Nanobody designs against p53 and DNA damage-regulated protein 1

Target, p53 and DNA damage-regulated protein 1: MDAVVEHLTEVEEAAEDVLTTKQQIVDLDSKRNKNREALNALKTEMADSEKVKVCFGNMFIKFPKSTTREMIEKDQEQLEKEINDLHKELKAKVNHLNEMQGNPELRGYNLSPLSTGEIKAMNSIFKI

Starting nanobody, numbered sequentially along its chain: QVQLQESGGGLVQAGGSLRLSCAASGRPLRNFTRGWYRQAPGKERELVATINKDGVTNYADSVRGRFTIARDNAKNTVYLQMNSLNPEDTAVYYCNAERKLLGGLLNIEYWGQGTQVTVSS

The two are predicted to dock like this:
Amino acid sequence: MDAVVEHLTEVEEAAEDVLTTKQQIVDLDSKRNKNREALNALKTEMADSEKVKVCFGNMFIKFPKSTTREMIEKDQEQLEKEINDLHKELKAKVNHLNEMQGNPELRGYNLSPLSTGEIKAMNSIFKI
Amino acid sequence: QVQLQESGGGLVQAGGSLRLSCAASGRPLRNFTRGWYRQAPGKERELVATINKDGVTNYADSVRGRFTIARDNAKNTVYLQMNSLNPEDTAVYYCNAERKLLGGLLNIEYWGQGTQVTVSS
């Protein structure tokens, strides 16, 4: 019984790591979508000769459209790399979670793998 | 390339009405918040009315109930119907179009040249 409780605690920690990584991806994807919207607006709603007001702290500075586009495109490249890296981390963390649920010690108890939400619910019951 | 052109200003007696128009050229502005501002001599430019892309309006307290803003996206035009005018409404009226992006970190905005409204007593 103590070994089962300890294992479920370790599984719960792995499940939390998965959820944290998923949330990081959601947050970065929201930023990526906002950047895409801004790039589309610059392309379709401004002439190339016009300037856009950009907020720095408590002031606005007019930048050329091309400079503003390049700044956003560079941020998009960084976001794309970060999101791709997080997807790779997520896959590894999901695989790790699945391996922990397939632990040979627990196979003898005839237990089925649990969802992330089920793991959190069980651990709250045991109060580890 | 985008230009805003006001029309409909002029001299009117107190209690009268005027309708201002602001036609945009160059590109459609259907995704912009459209607005009217005014500046009386010796005063700062102040908001009069706005209408966003969804048709939600906002009015300064001094004009609420007397002025009505409307937009016609097919004509790329915004209107300001001004009723029950009084001498305090005398100002240069400017139309404006504004699109905020990235939570307000970027602002695309256009201004018209202004049209004079004079309300005589």

All structures and binding outcomes here come from computation, and none has been measured.

Design 1. In the nanobody's CDR3, Leu101 packs on the target's helical Ala38 and Ala41, while Leu105 rests on target Cys55 and pairs with its backbone. What does Leu101→Phe/Leu105→Phe do? Prediction: The pair is expected to reduce affinity, so the starting nanobody remains the parent, the best design so far. No reliable pose emerges. One or both rings may be too bulky for these spots.

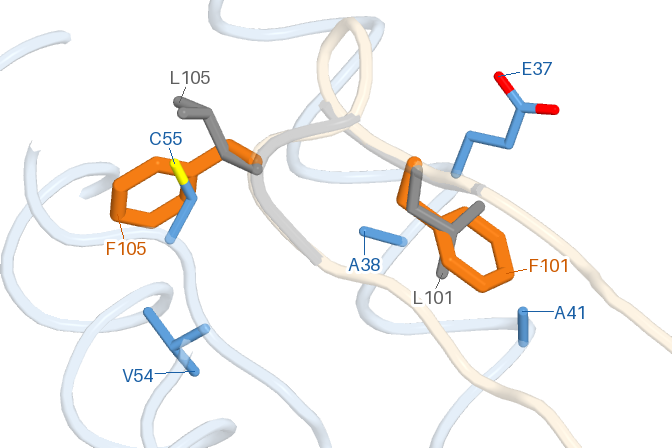
Leu101→Phe/Leu105→Phe near target Ala38, Ala41 and Cys55, with old side chains in gray, new ones in orange and target residues in blue. In every panel, a dashed line is a polar contact in that particular model; a bond that most other predictions lack is treated as absent in the text.

Design 2. Arg27 in CDR1 hydrogen-bonds to the backbone of target Thr44 and Met46, and Leu101 covers the two alanines. How does Arg27→Asn/Leu101→Ile fare? Prediction: Affinity is expected to stay about level, and the parent stands. Asn27 only grazes the target, while Ile101 keeps the alanine contacts. Binder Val2 gains a backbone hydrogen bond to target Glu50, perhaps offsetting losses that include Tyr110's bond to the backbone of target Glu45.

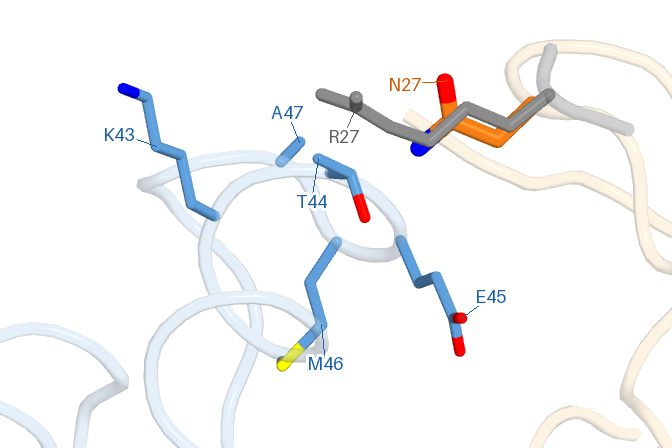
Arg27→Asn beside target Thr44, Glu45 and Met46.

Design 3. Asn31 in CDR1 hydrogen-bonds to target Glu45, and Tyr110 in CDR3 bonds to both the Glu45 backbone and target Glu50. What follows from Asn31→Asp/Tyr110→Trp? Prediction: Binding is predicted to change little, and neither substitution is kept. Asp31 puts a negative charge near Glu45, and Trp110 lies against Glu50 without the hydrogen bonds. New packing of binder Ile108 on target Ala41 may compensate.

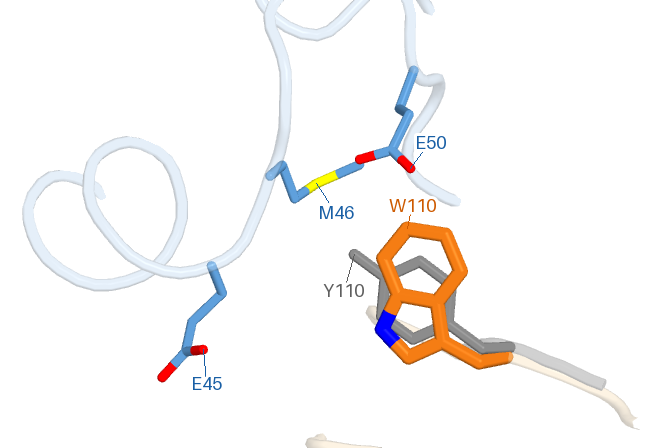
Tyr110→Trp with target Glu45, Met46 and Glu50.

Design 4. Within CDR3, Arg99 forms salt bridges with target Glu37 and Glu45, and Leu106 packs on target Val54 and Thr68. What is the effect of Arg99→Lys/Leu106→Lys? Prediction: This combination is predicted to impair binding and is dropped. Its placement on the target is uncertain. Lys99 preserves a positive charge, so the likelier problem is Lys106 bringing one onto a largely nonpolar patch.

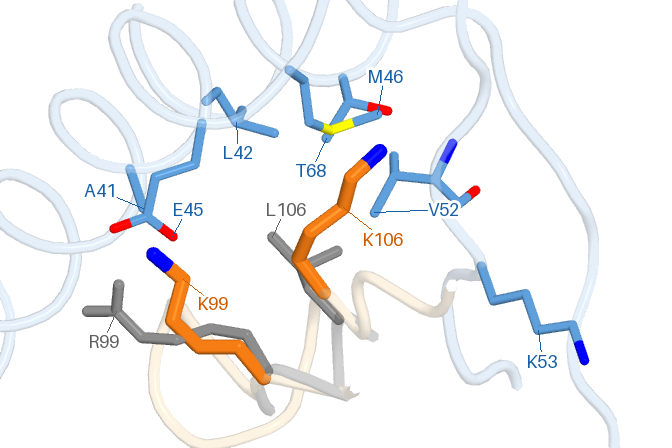
Arg99→Lys/Leu106→Lys laid onto the parent's pose, near target Glu45, Val52 and Thr68.

Design 5. Leu101 sits on the target's alanines, and Glu109 in CDR3 forms a salt bridge with target Lys53. Where does Leu101→Lys/Glu109→Leu lead? Prediction: The changes are expected to reduce affinity, leaving the parent in place. The model finds no convincing arrangement. Leucine cannot form the salt bridge, and lysine probably suits the alanines poorly, so either could be responsible.

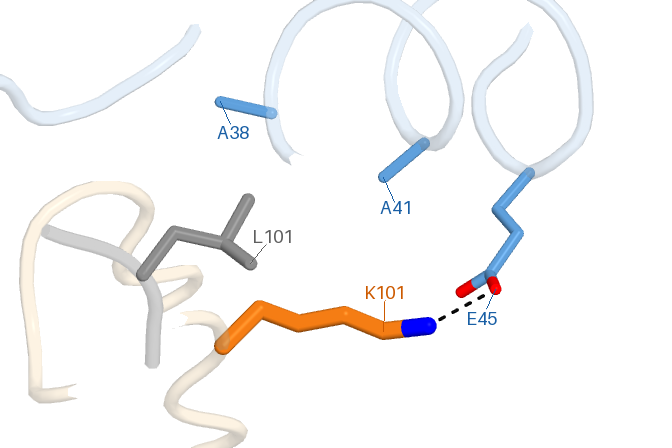
Leu101→Lys near target Ala38, Ala41 and Glu45.

Design 6. Next to Leu101 on its alanines, Leu102 touches Lys34, Asn35 and Ala38 of the target helix. What happens with Leu101→Tyr/Leu102→Ser? Prediction: The design is predicted to impair binding and is set aside. It has no trustworthy pose. A large ring beside a small polar residue may cover this helix less well than the leucines do.

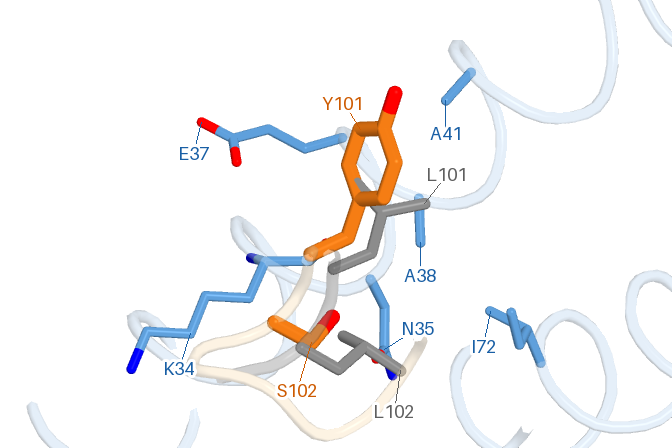
Leu101→Tyr/Leu102→Ser by target Lys34, Asn35, Ala38 and Ala41.

Design 7. Arg27 reaches the target backbone at Thr44 and Met46, and Glu109 pairs with target Lys53. How does Arg27→Asn/Glu109→Asp compare? Prediction: Together they are expected to enhance affinity, and this becomes the parent. Asn27 hydrogen-bonds to the backbone of target Glu45, and Asp109 retains the salt bridge. A shorter acid may hold that bridge with less flexibility. Asn27 also appears in the neutral design 2, but neither substitution is tested alone.

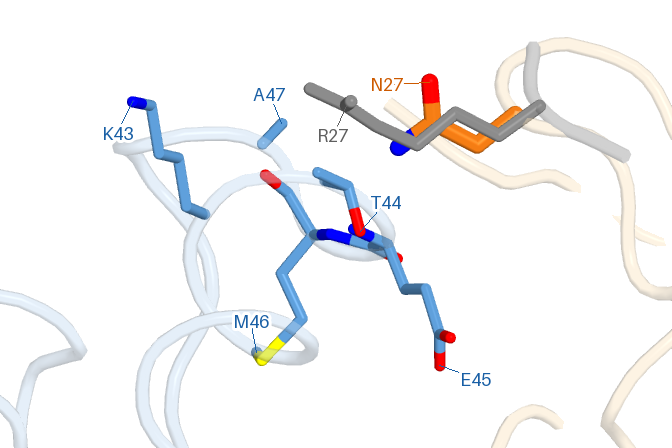
Arg27→Asn alongside target Thr44, Glu45 and Met46.

Design 8. Asn107 in CDR3 meets the target's strand through a backbone hydrogen bond with Lys53. What does Asn107→Leu bring? Prediction: This single substitution is predicted to improve binding and is carried forward. The backbone bond persists, and leucine adds packing on target Lys53 and Phe60. It probably helps by covering the aromatic ring and the lysine's hydrocarbon stem.

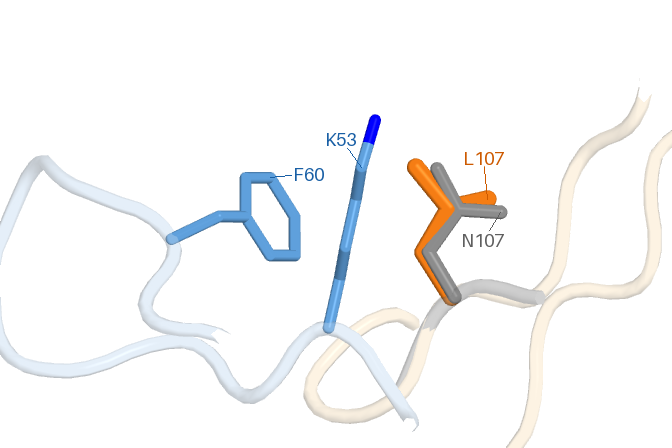
Asn107→Leu with target Lys53 and Phe60.

Design 9. In this parent, Phe32 of CDR1 makes only glancing contact with target Glu45. What comes of Phe32→Leu? Prediction: The substitution is expected to reduce affinity, so phenylalanine stays. Leu32 has no lasting contact with the target. Binder Leu105 and Tyr110 gain contacts, but Asn27 loses its hydrogen bond, Arg99 its bridge to target Glu37, and Leu102 its packing on target Ile72. The ring may therefore support the surrounding loops.

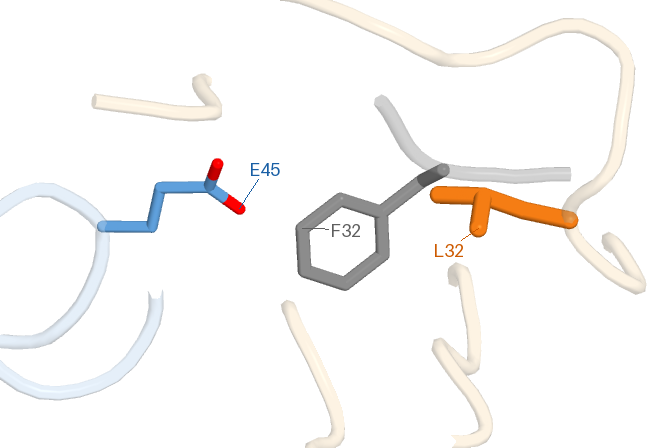
Phe32→Leu near target Glu45.

Design 10. Phe32 skims target Glu45, while Leu107 lies on target Lys53 and Phe60. What about Phe32→Gln/Leu107→Glu? Prediction: The pair is predicted to impair binding severely and is discarded. The complex cannot be modelled with confidence. Glutamate might pair with Lys53, but it gives up the nonpolar surface added in design 8, and losing the Phe32 ring probably compounds the cost.

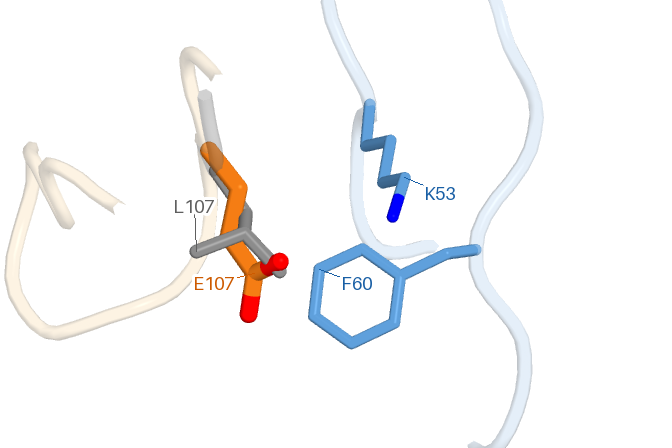
Leu107→Glu beside target Lys53 and Phe60.

Design 11. Leu102 now touches target Lys34, Asn35, Ala38 and Ile72, and Leu106 sits against target Val52, Val54 and Thr68. How does Leu102→Val/Leu106→Phe turn out? Prediction: This design is expected to enhance affinity and takes over as parent. Val102 packs only on Lys34, while Phe106 keeps the leucine's partners and also reaches Ile72. The ring may fill the space between strand and helix better, with valine making room, though their contributions are not separated.

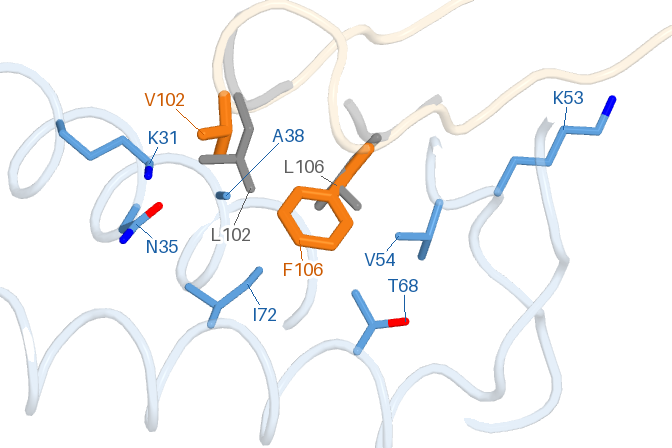
Leu102→Val/Leu106→Phe among target Asn35, Ala38, Val54, Thr68 and Ile72.

Design 12. Leu105 packs on target Cys55 and bonds to its backbone, and Ile108 in CDR3 touches target Met46. What results from Leu105→Arg/Ile108→Val? Prediction: The substitutions are predicted to improve binding, and both join the parent. Arg105 keeps the backbone bond and forms a salt bridge with target Asp75, while Val108 contacts both Met46 and target Val52. Either gain could outweigh the loss of binder Arg99's bridge to target Glu37.

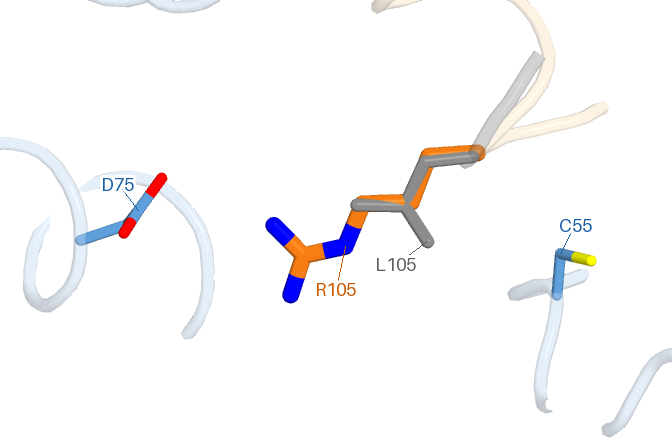
Leu105→Arg with target Cys55 and Asp75.

Design 13. Tyr110 packs on Glu50 in a target loop and hydrogen-bonds to it. What does Tyr110→Leu change? Prediction: Leucine is expected to reduce affinity, and tyrosine is retained. Leu110 hardly reaches Glu50 and cannot donate a side-chain hydrogen bond. Since tryptophan keeps the packing in the neutral design 3, a broad ring may matter more here than the hydroxyl.

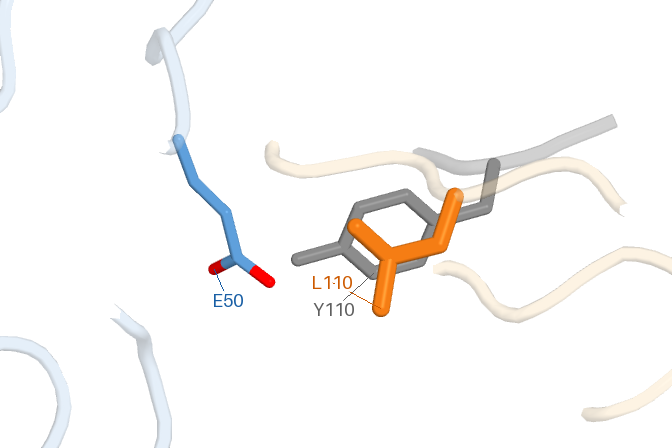
Tyr110→Leu next to target Glu50.

Design 14. Leu107 pairs with the backbone of target Lys53 and packs on that residue and Phe60. How does Leu107→Phe perform? Prediction: The swap is predicted to impair binding and is not adopted. Phe107 makes the same contacts, so these do not explain the result. The rigid ring may simply fit less comfortably.

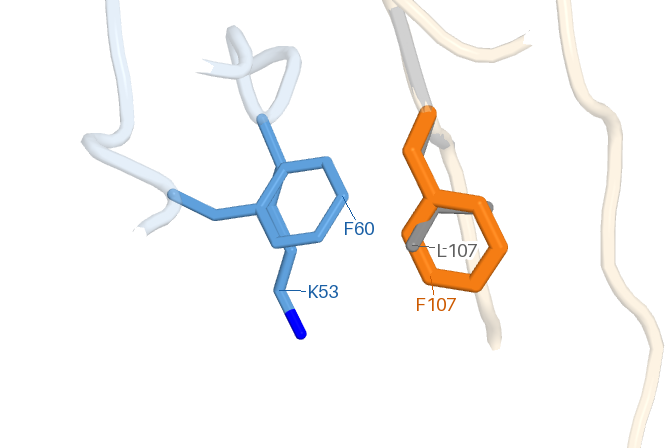
Leu107→Phe against target Lys53 and Phe60.

Design 15. Arg99 forms a salt bridge with target Glu45, and Val102 rests on target Lys34. What is the outcome of Arg99→Lys/Val102→Asp? Prediction: These changes are expected to reduce affinity sharply, and the parent is unchanged. Lys99 keeps the bridge, but Asp102 merely brushes the helix, pairing with neither target Lys31 nor Lys34. Shedding water from an unpaired acid could be costly, although Lys99, also present in design 4, may share the blame.

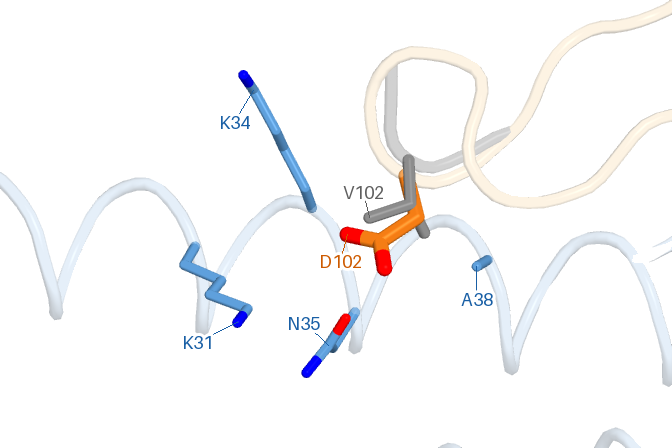
Val102→Asp near target Lys31, Lys34, Asn35 and Ala38.

Design 16. Arg105 pairs with target Asp75, and Phe106 contacts target Val52, Val54, Thr68 and Ile72. What does restoring the starting residues with Arg105→Leu/Phe106→Leu do? Prediction: The reversal is predicted to impair binding, so the parent stands. Leu105 keeps the backbone bond to target Cys55, and Leu106 touches the same residues as the ring. The lost Asp75 bridge is the most visible explanation, though leucine may also fill the site at 106 less fully.

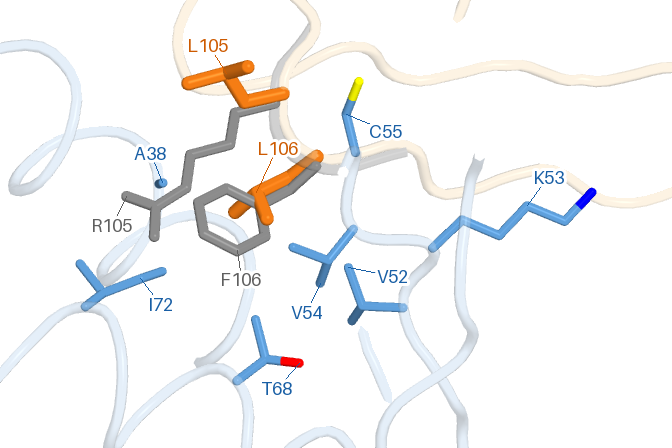
Arg105→Leu/Phe106→Leu among target Val52, Val54, Cys55, Thr68 and Ile72.

Design 17. Asn27 now lies only loosely near target Glu45 and Met46, while Arg105 bridges to target Asp75. How does Asn27→Ile/Arg105→Lys fare? Prediction: The pair is expected to reduce affinity and is not kept. Ile27 packs on Glu45, and Lys105 packs on target Cys55 and bonds to its backbone, with no bridge to Asp75. Arginine's reach and broad charged tip may be what that bridge requires, but an effect of Ile27 cannot be excluded.

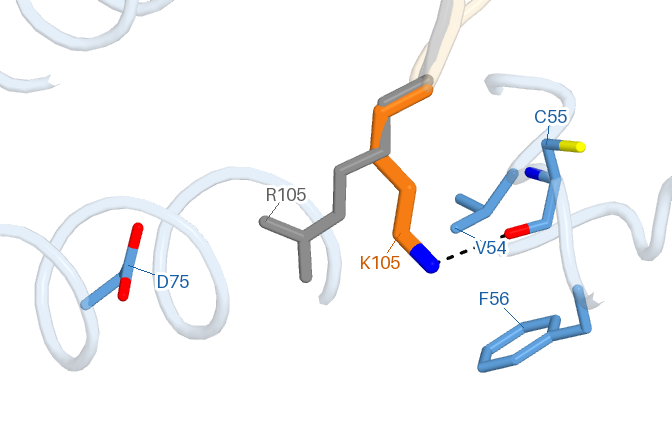
Arg105→Lys with target Cys55 and Asp75.

The best overall is design 12, carrying Arg27→Asn/Leu102→Val/Leu105→Arg/Leu106→Phe/Asn107→Leu/Ile108→Val/Glu109→Asp. It is predicted to bind far better than the starting nanobody, with moderate confidence in the modelled interface.

Final sequence: QVQLQESGGGLVQAGGSLRLSCAASGNPLRNFTRGWYRQAPGKERELVATINKDGVTNYADSVRGRFTIARDNAKNTVYLQMNSLNPEDTAVYYCNAERKLVGGRFLVDYWGQGTQVTVSS

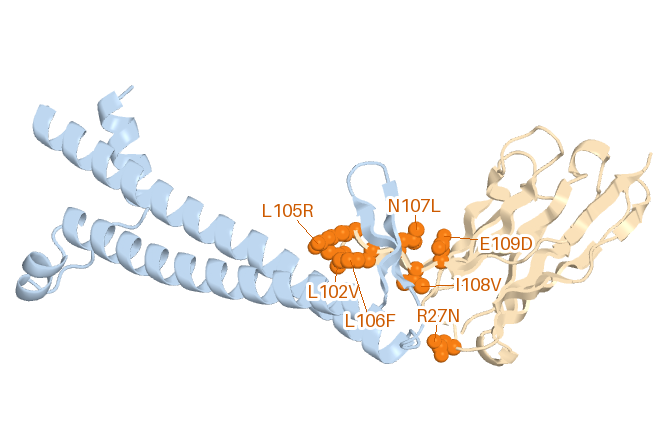
The final complex, with the target in pale blue, the nanobody in pale orange and side chains that differ from the start as orange spheres.

For this target, the predictions favor a CDR3 whose backbone at 105 and 107 pairs with target Cys55 and Lys53, with nonpolar side chains along it. Leucine at binder 107, over target Phe60, is the one gain isolated by a single substitution. The other preferred residues are phenylalanine at 106 between strand and helix, valine at 108 by target Met46, and modest aliphatic side chains at 101 and 102 along the helix.

Around that core, they favor arginine at binder 105 for target Asp75, arginine at 99 and asparagine at 31 for target Glu45, aspartate at 109 for target Lys53, and tyrosine at 110 for target Glu50. Binder Phe32 is worth keeping despite its slight contact.

The models argue against leucine at 32 or 110 and phenylalanine at 107. On the less direct evidence of paired substitutions, they also disfavor rings at 101, serine at 102, charges at 101, 102, 106 or 107, and giving up the salt bridges at 105 or 109.